User: The target is a DUF736 domain-containing protein from Alphaproteobacteria, and the binder is an antibody Fv.
Target sequence: MIRIGEFREHGDGYSGRLEMLGLRAAVLILPATRSDVRNAPDFRVHAGETADGPEIGAAWKRTGERAGAYLAVVVDDPQLPRAIRANLFRPTIEGQPHLLFWQRNRRRRETEQQ
Starting heavy-chain and light-chain sequences: VH: QVQLQESGAEVMKPGASVKISCKATGYSFTLFPMEWMKQRPGGGLEYIGEIDTSSGKTYYNEKFKGKATFTADTSSNTAYMQLSSLTSEDSAVYYCARGNSAFAYWGQGTTLTVSS VL: DIELTQSPATLSVTPGDSVSLSCRASQSIDYDLHWYQQKSHEPPRLLIKYLAMRNSGIPSRFSGSGSGTDFTLSINSVETEDFGMYFCGQSEEFPYTFGGGTKLEIK
Where does the antibody sit?

Reply: In the modelled complex, the light-chain covers target strands around Trp60, Val74, Asp76 and Arg85. The heavy-chain covers the loop from Pro78 to Pro81 and the arginine-rich tail from Arg106 to Arg109. Numbers run sequentially along each chain. Structures and effects alike are computed, not measured, so whether any of these designs really binds is unknown.

User: Take a triple mutant: heavy-chain Phe32 to Leu and Tyr59 to Leu, with light-chain Ala52 to Gly. Phe32 (CDR-H1) lies against the target's Leu80 and Pro81, Tyr59 (CDR-H2) has no steady contact, and Ala52 (CDR-L2) touches Pro41 and bonds to Arg44 through its backbone. Claim: this mutant and the template are predicted to bind about equally. True or false?

Reply: False; the mutant is predicted to bind worse, so the template stays. No reliable pose is available, so new contacts can't be described. Losing the aromatic ring at Phe32 may contribute, but the three mutations are not separated.

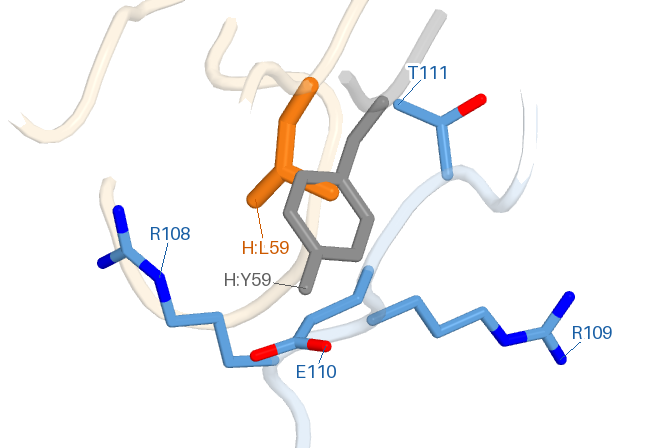
Heavy-chain Tyr59 to Leu, with the old side chain gray, the new one orange, and the target's Arg108, Arg109, Glu110 and Thr111 blue. These views use one predicted model apiece and draw its polar contacts as dashes; a bond that most other predictions lack is treated as absent in the text.

User: A basic question: what do heavy-chain Glu50 to Tyr and light-chain Asp30 to Val together do to predicted affinity? Glu50 (CDR-H2) forms a salt bridge with the target's Arg108, and Asp30 (CDR-L1) forms one with Arg62.

Reply: They reduce it, by a large margin, and the template is unchanged. The mutant's pose is too uncertain to read. A likely reason is that both mutations remove a negative charge that faces an arginine.

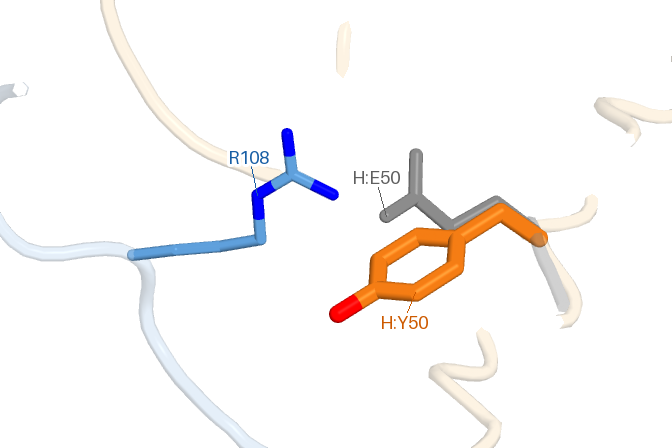
Heavy-chain Glu50 to Tyr, laid onto the earlier design's pose, near the target's Arg108.

User: What's the predicted binding outcome of heavy-chain Phe32 to Tyr alone? Phe32 still lies against Leu80 and Pro81.

Reply: A reduction, so phenylalanine stays. The pose is again unreliable. Tyrosine keeps the ring but adds a polar hydroxyl, which may suit this greasy patch less well.

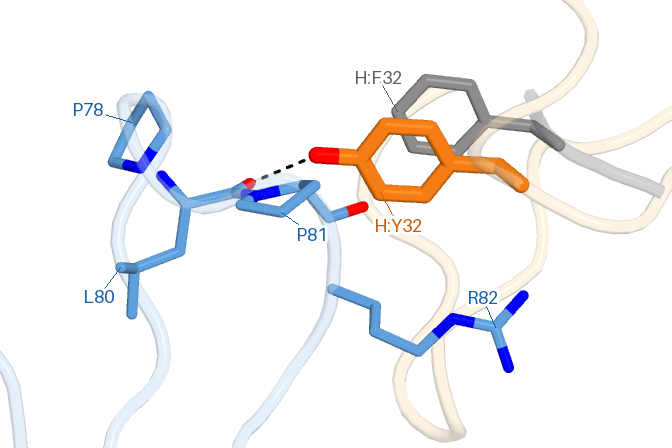
Heavy-chain Phe32 to Tyr, near the target's Pro78, Leu80, Pro81 and Arg82.

User: Does heavy-chain Leu31 to Lys reduce how well the binder is predicted to hold the target? Leu31 (CDR-H1) only grazes Pro81.

Reply: No, the predicted hold becomes firmer, and this mutant becomes the template. Lys31 hydrogen-bonds to the backbone of the target's Gln79, and heavy-chain Tyr59 now rests on Arg108. Lysine's polar end can make a bond that leucine cannot, which probably helps.

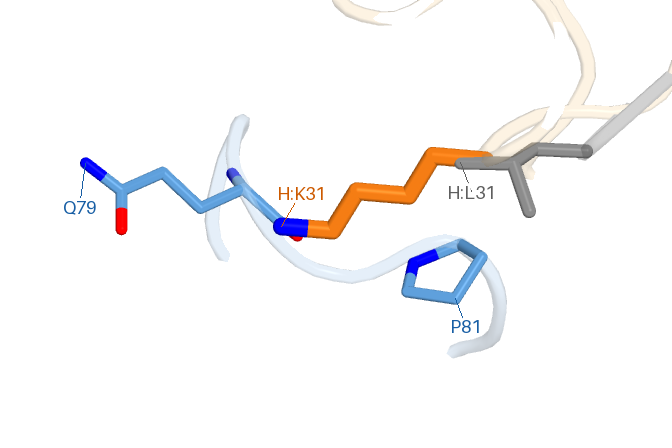
Heavy-chain Leu31 to Lys, near the target's Gln79 and Pro81.

User: Next, heavy-chain Ala104 to Ile with light-chain Asp32 to Glu. Ala104 (CDR-H3) has no steady contact, while Asp32 (CDR-L1) has salt bridges with Arg85 and Arg106. Claim: the mutant and the template are predicted to bind about equally. True or false?

Reply: False; the mutant is predicted to bind better, and both mutations are carried forward. Ile104 now sits against the target's Pro78. Glu32 keeps Arg85 but not Arg106, and light-chain Leu51 loses Trp60. The larger greasy side chain at 104 may help, though the pair can't be split.

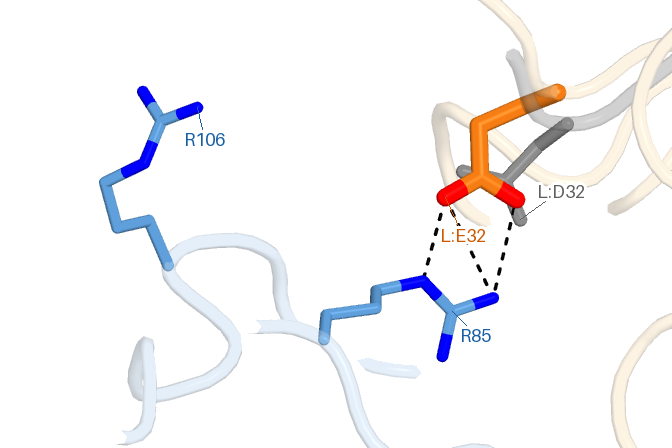
Light-chain Asp32 to Glu, near the target's Arg85 and Arg106.

User: What do heavy-chain Lys31 to Gly, light-chain Tyr31 to Glu and light-chain Glu32 to Arg do to predicted affinity? In this template Lys31 just grazes Pro81, Tyr31 (CDR-L1) lies against Trp60 and Val74, and Glu32 pairs with Arg85.

Reply: Together they reduce it greatly, and the template stands. No dependable pose emerges. Arg32 would put positive charge where Glu32 had paired with Arg85, a plausible source of repulsion, but the other two changes may matter as much.

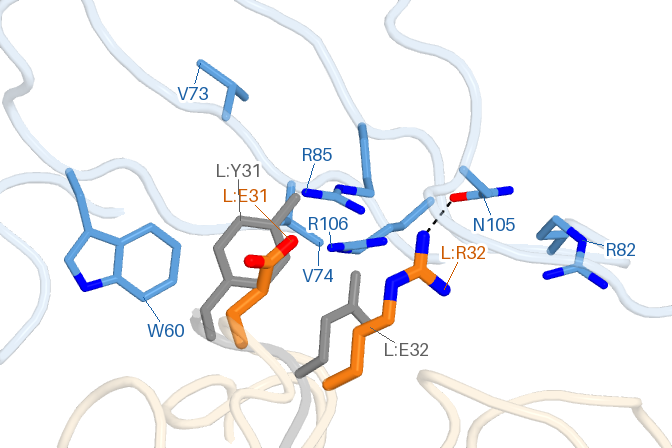
Light-chain Tyr31 to Glu and Glu32 to Arg, near the target's Trp60, Val74, Arg85 and Arg106.

User: What's the predicted outcome of heavy-chain Phe32 to Tyr, light-chain Tyr31 to Asp and light-chain Glu92 to Ile? Phe32 now touches Gln79, Leu80 and Pro81, Tyr31 touches Trp60 and Val74, and Glu92 (CDR-L3) makes slight contact with Arg107.

Reply: A large reduction, with the template kept. The pose can't be trusted. Asp31 would swap an aromatic ring for a charge beside Trp60 and Val74, a likely poor match, but no single mutation can be blamed.

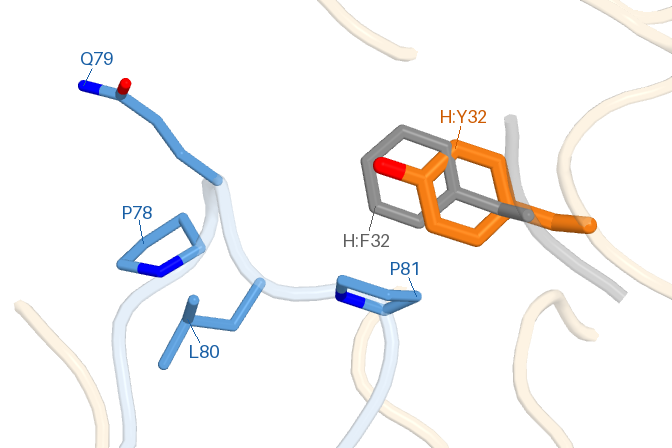
Heavy-chain Phe32 to Tyr in the newer template, near the target's Pro78, Gln79, Leu80 and Pro81.

User: Do heavy-chain Glu50 to Gln, heavy-chain Thr58 to His and light-chain Ala52 to Tyr reduce the predicted hold? Glu50 now pairs with Arg82, Thr58 (CDR-H2) has no steady contact, and Ala52 touches Pro41 and bonds to Arg44 through its backbone.

Reply: Yes, the predicted hold is reduced, and the template remains. Tyr52 gains contacts with Pro41, Arg44 and Ala58 and a hydrogen bond to Glu55. Light-chain Tyr50 gains a hydrogen bond to Asp76 but leaves Ala83. Gln50 is only loosely near Arg82 and Glu110, and His58 near Gln113 and Gln114. The lost charge pairing at Glu50 may outweigh the gains.

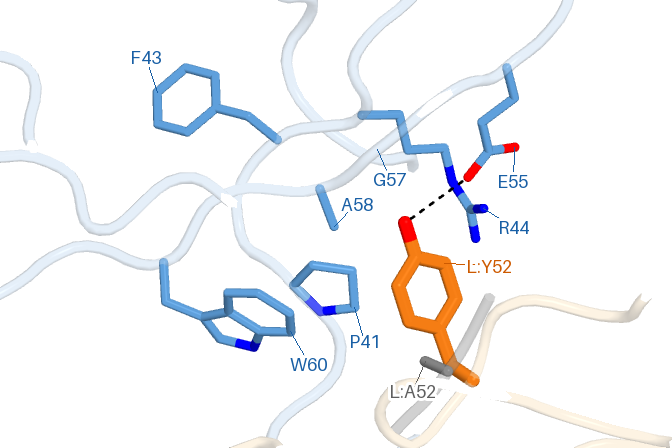
Light-chain Ala52 to Tyr, near the target's Pro41, Arg44, Glu55 and Ala58.

User: Consider heavy-chain Tyr59 to Ile, heavy-chain Tyr105 to Leu and light-chain Tyr31 to Asn. Tyr59 lies against Glu110, Tyr105 (CDR-H3) lightly meets Pro78, and Tyr31 covers Trp60 and Val74. Claim: predicted binding is about equal to the template's. True or false?

Reply: False; the mutant is predicted to bind far worse, so the template holds. Its pose is unclear. Three aromatic rings disappear at once, which probably costs contact, but their shares are unknown.

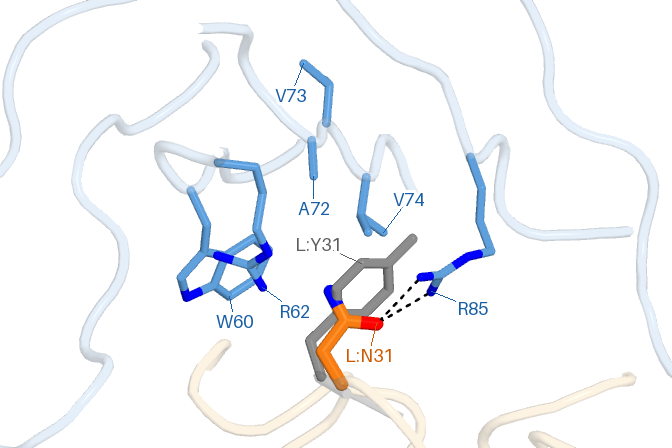
Light-chain Tyr31 to Asn, near the target's Trp60, Val74 and Arg85.

User: What do heavy-chain Arg98 to Phe and light-chain Glu93 to Asp do to predicted affinity? Arg98 (CDR-H3) hydrogen-bonds to the backbone of Pro78, and Glu93 (CDR-L3) has only a glancing contact with Arg107.

Reply: They reduce it greatly, and neither is kept. The mutant has no trustworthy pose. Phenylalanine cannot replace arginine's side-chain hydrogen bond, a likely reason, though this pair alone doesn't prove it.

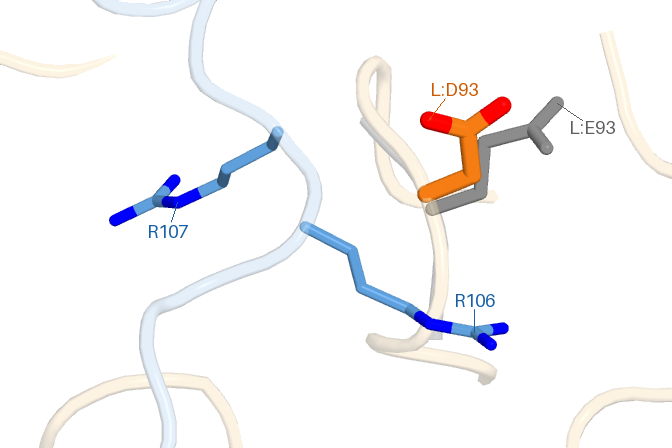
Light-chain Glu93 to Asp, near the target's Arg106 and Arg107.

User: What's the predicted outcome of heavy-chain Thr30 to Ala, heavy-chain Asn100 to Ser and light-chain Phe94 to Asp? Thr30 (CDR-H1) has no steady contact, Asn100 (CDR-H3) touches Arg82, and Phe94 (CDR-L3) lies against Arg108 and Arg109.

Reply: An improvement; all three enter the template. Ser100 keeps Arg82, Ala30 still lacks steady contact, and Asp94 touches Arg108 and Arg109 only lightly. Heavy-chain Lys57 reaches Gln113, while light-chain Lys49 and Tyr50 hydrogen-bond to Asp76, Lys49 to its backbone. Tyr50 leaves Ala83. Negative charge near the arginines may help, but the credit is shared.

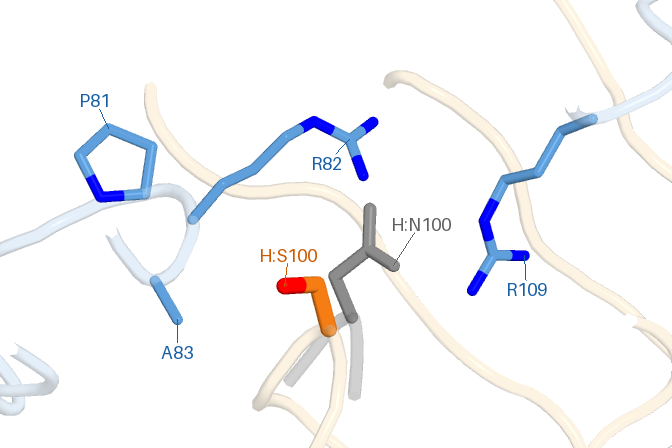
Heavy-chain Asn100 to Ser, near the target's Pro81, Arg82, Ala83 and Arg109.

User: Does heavy-chain Phe32 to Trp reduce the predicted hold? Phe32 touches Gln79, Leu80 and Pro81.

Reply: Yes, by a large margin, so phenylalanine stays. Trp32 keeps those contacts and adds a hydrogen bond to the backbone of Leu80. Light-chain Asp94 gains a salt bridge with Arg107, while Lys57 loses Gln113. These contacts don't explain the size of the loss; tryptophan's extra bulk is one possibility.

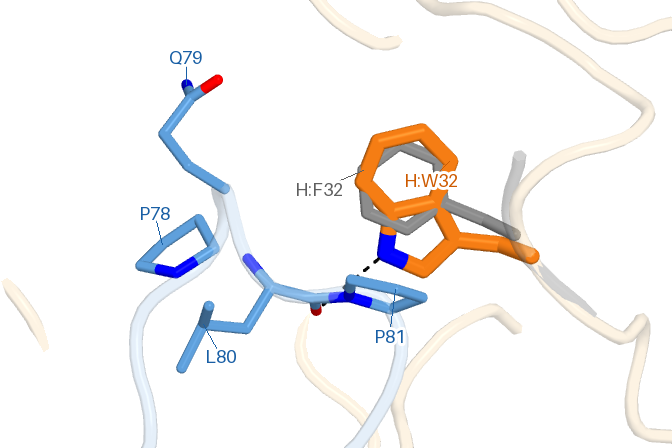
Heavy-chain Phe32 to Trp, near the target's Pro78, Gln79, Leu80 and Pro81.

User: Now heavy-chain Tyr105 to Phe, light-chain Glu32 to Leu and light-chain Tyr50 to Glu. Tyr105 grazes Pro78, Glu32 pairs with Arg85, and Tyr50 (CDR-L2) touches Val74 and Asp76, with a hydrogen bond to Asp76. Claim: the mutant is predicted to match the template. True or false?

Reply: False; it is predicted to bind far worse, and the template stays. Phe105 has no steady contact, and Leu32 touches Arg85 without a salt bridge. Asp30 and Tyr31 gain bonds to Arg85, and Ser100 one to Asp76, but Lys31 loses Gln79 and Pro81, and Ser101 loses Arg85. Glu50 sits near Asp76, so like-charge repulsion is a likely contributor.

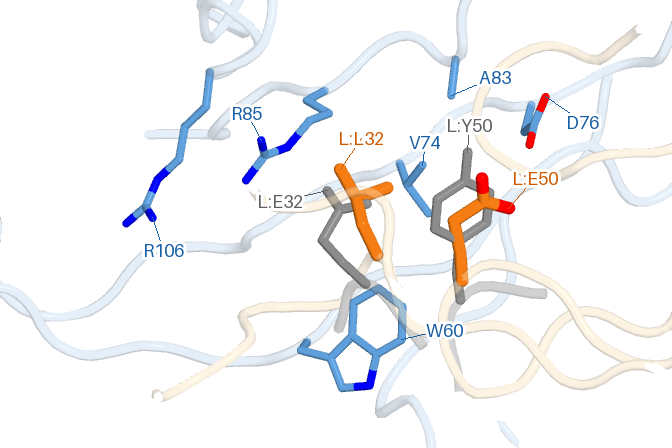
Light-chain Tyr50 to Glu and Glu32 to Leu, near the target's Val74, Asp76 and Arg85.

User: What does light-chain Glu93 to Asp do to predicted affinity by itself? Glu93 barely meets Arg107.

Reply: It leaves it about the same, and the template keeps glutamate. Asp93 has no steady contact. The charge is retained and little contact was there to lose. This makes Arg98 to Phe the likelier cause of the earlier pair's large loss, although that pair was tried in an older template.

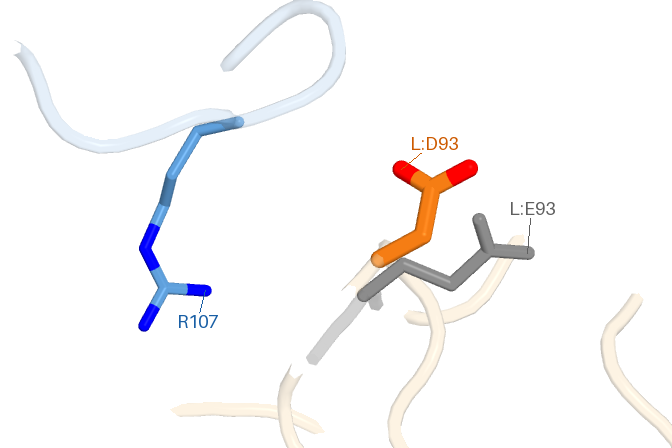
Light-chain Glu93 to Asp in the newer template, near the target's Arg107.

User: What's the predicted outcome of light-chain Tyr31 to Leu, Tyr50 to Thr and Ser91 to Arg? Tyr31 covers Trp60 and Val74, Tyr50 touches Val74 and Asp76 with a hydrogen bond to Asp76, and Ser91 (CDR-L3) lightly meets Arg85 and Arg107.

Reply: A large reduction; the template is unchanged. Leu31 still covers Trp60 and Val74, but Thr50 keeps only Val74. Ser100 and Ser101 gain hydrogen bonds to Asp76, and Glu92 pairs with Arg85. Against that, Lys31 loses Pro81, Glu50 loses Arg82, and Ser101 loses Arg85. Arg91 comes close to Arg82, where like charges probably repel.

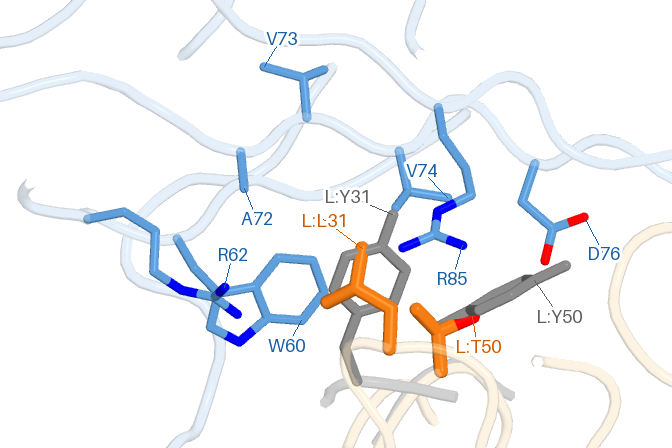
Light-chain Tyr31 to Leu and Tyr50 to Thr, near the target's Trp60, Val74, Asp76 and Arg85.

User: Which design ends up best overall?

Reply: The last template, with heavy-chain Thr30 to Ala, Leu31 to Lys, Asn100 to Ser and Ala104 to Ile, plus light-chain Asp32 to Glu and Phe94 to Asp. It is predicted to bind far better than the start, with moderate confidence in its modelled interface.
Final heavy-chain and light-chain sequences: VH: QVQLQESGAEVMKPGASVKISCKATGYSFAKFPMEWMKQRPGGGLEYIGEIDTSSGKTYYNEKFKGKATFTADTSSNTAYMQLSSLTSEDSAVYYCARGSSAFIYWGQGTTLTVSS VL: DIELTQSPATLSVTPGDSVSLSCRASQSIDYELHWYQQKSHEPPRLLIKYLAMRNSGIPSRFSGSGSGTDFTLSINSVETEDFGMYFCGQSEEDPYTFGGGTKLEIK

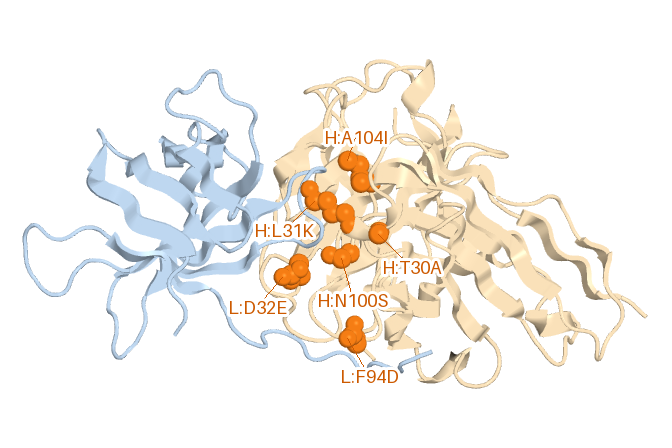
The whole final complex, target pale blue and binder pale orange, with the side chains that differ from the start as orange spheres.

User: What does this target want from a binder?

Reply: The predictions favor negative charge facing its many arginines: heavy-chain Glu50 and light-chain Asp30, Glu32 and Glu92 all fill that role, and Asp94 arrived in an improving trio. Replacements at the first four appear only in losing combinations, so their separate worth is unsettled.

For the Pro78 to Pro81 loop, the predictions favor phenylalanine at heavy-chain 32; tyrosine and tryptophan each lose there on their own. Lysine at 31 is the clearest single gain. Arg98 seems worth keeping, and Ile104 came with an improving pair.

On the strands, they favor tyrosine at light-chain 31, over Trp60 and Val74, and at 50, beside Val74 and Asp76. Every replacement tried at either position sits in a losing combination, even a leucine that keeps the contacts at 31.

What to avoid, by the same predictions, is new positive charge near Arg82 or Arg85, negative charge beside Asp76, and changes to Phe32. Light-chain 93 looks tolerant of a swap between glutamate and aspartate.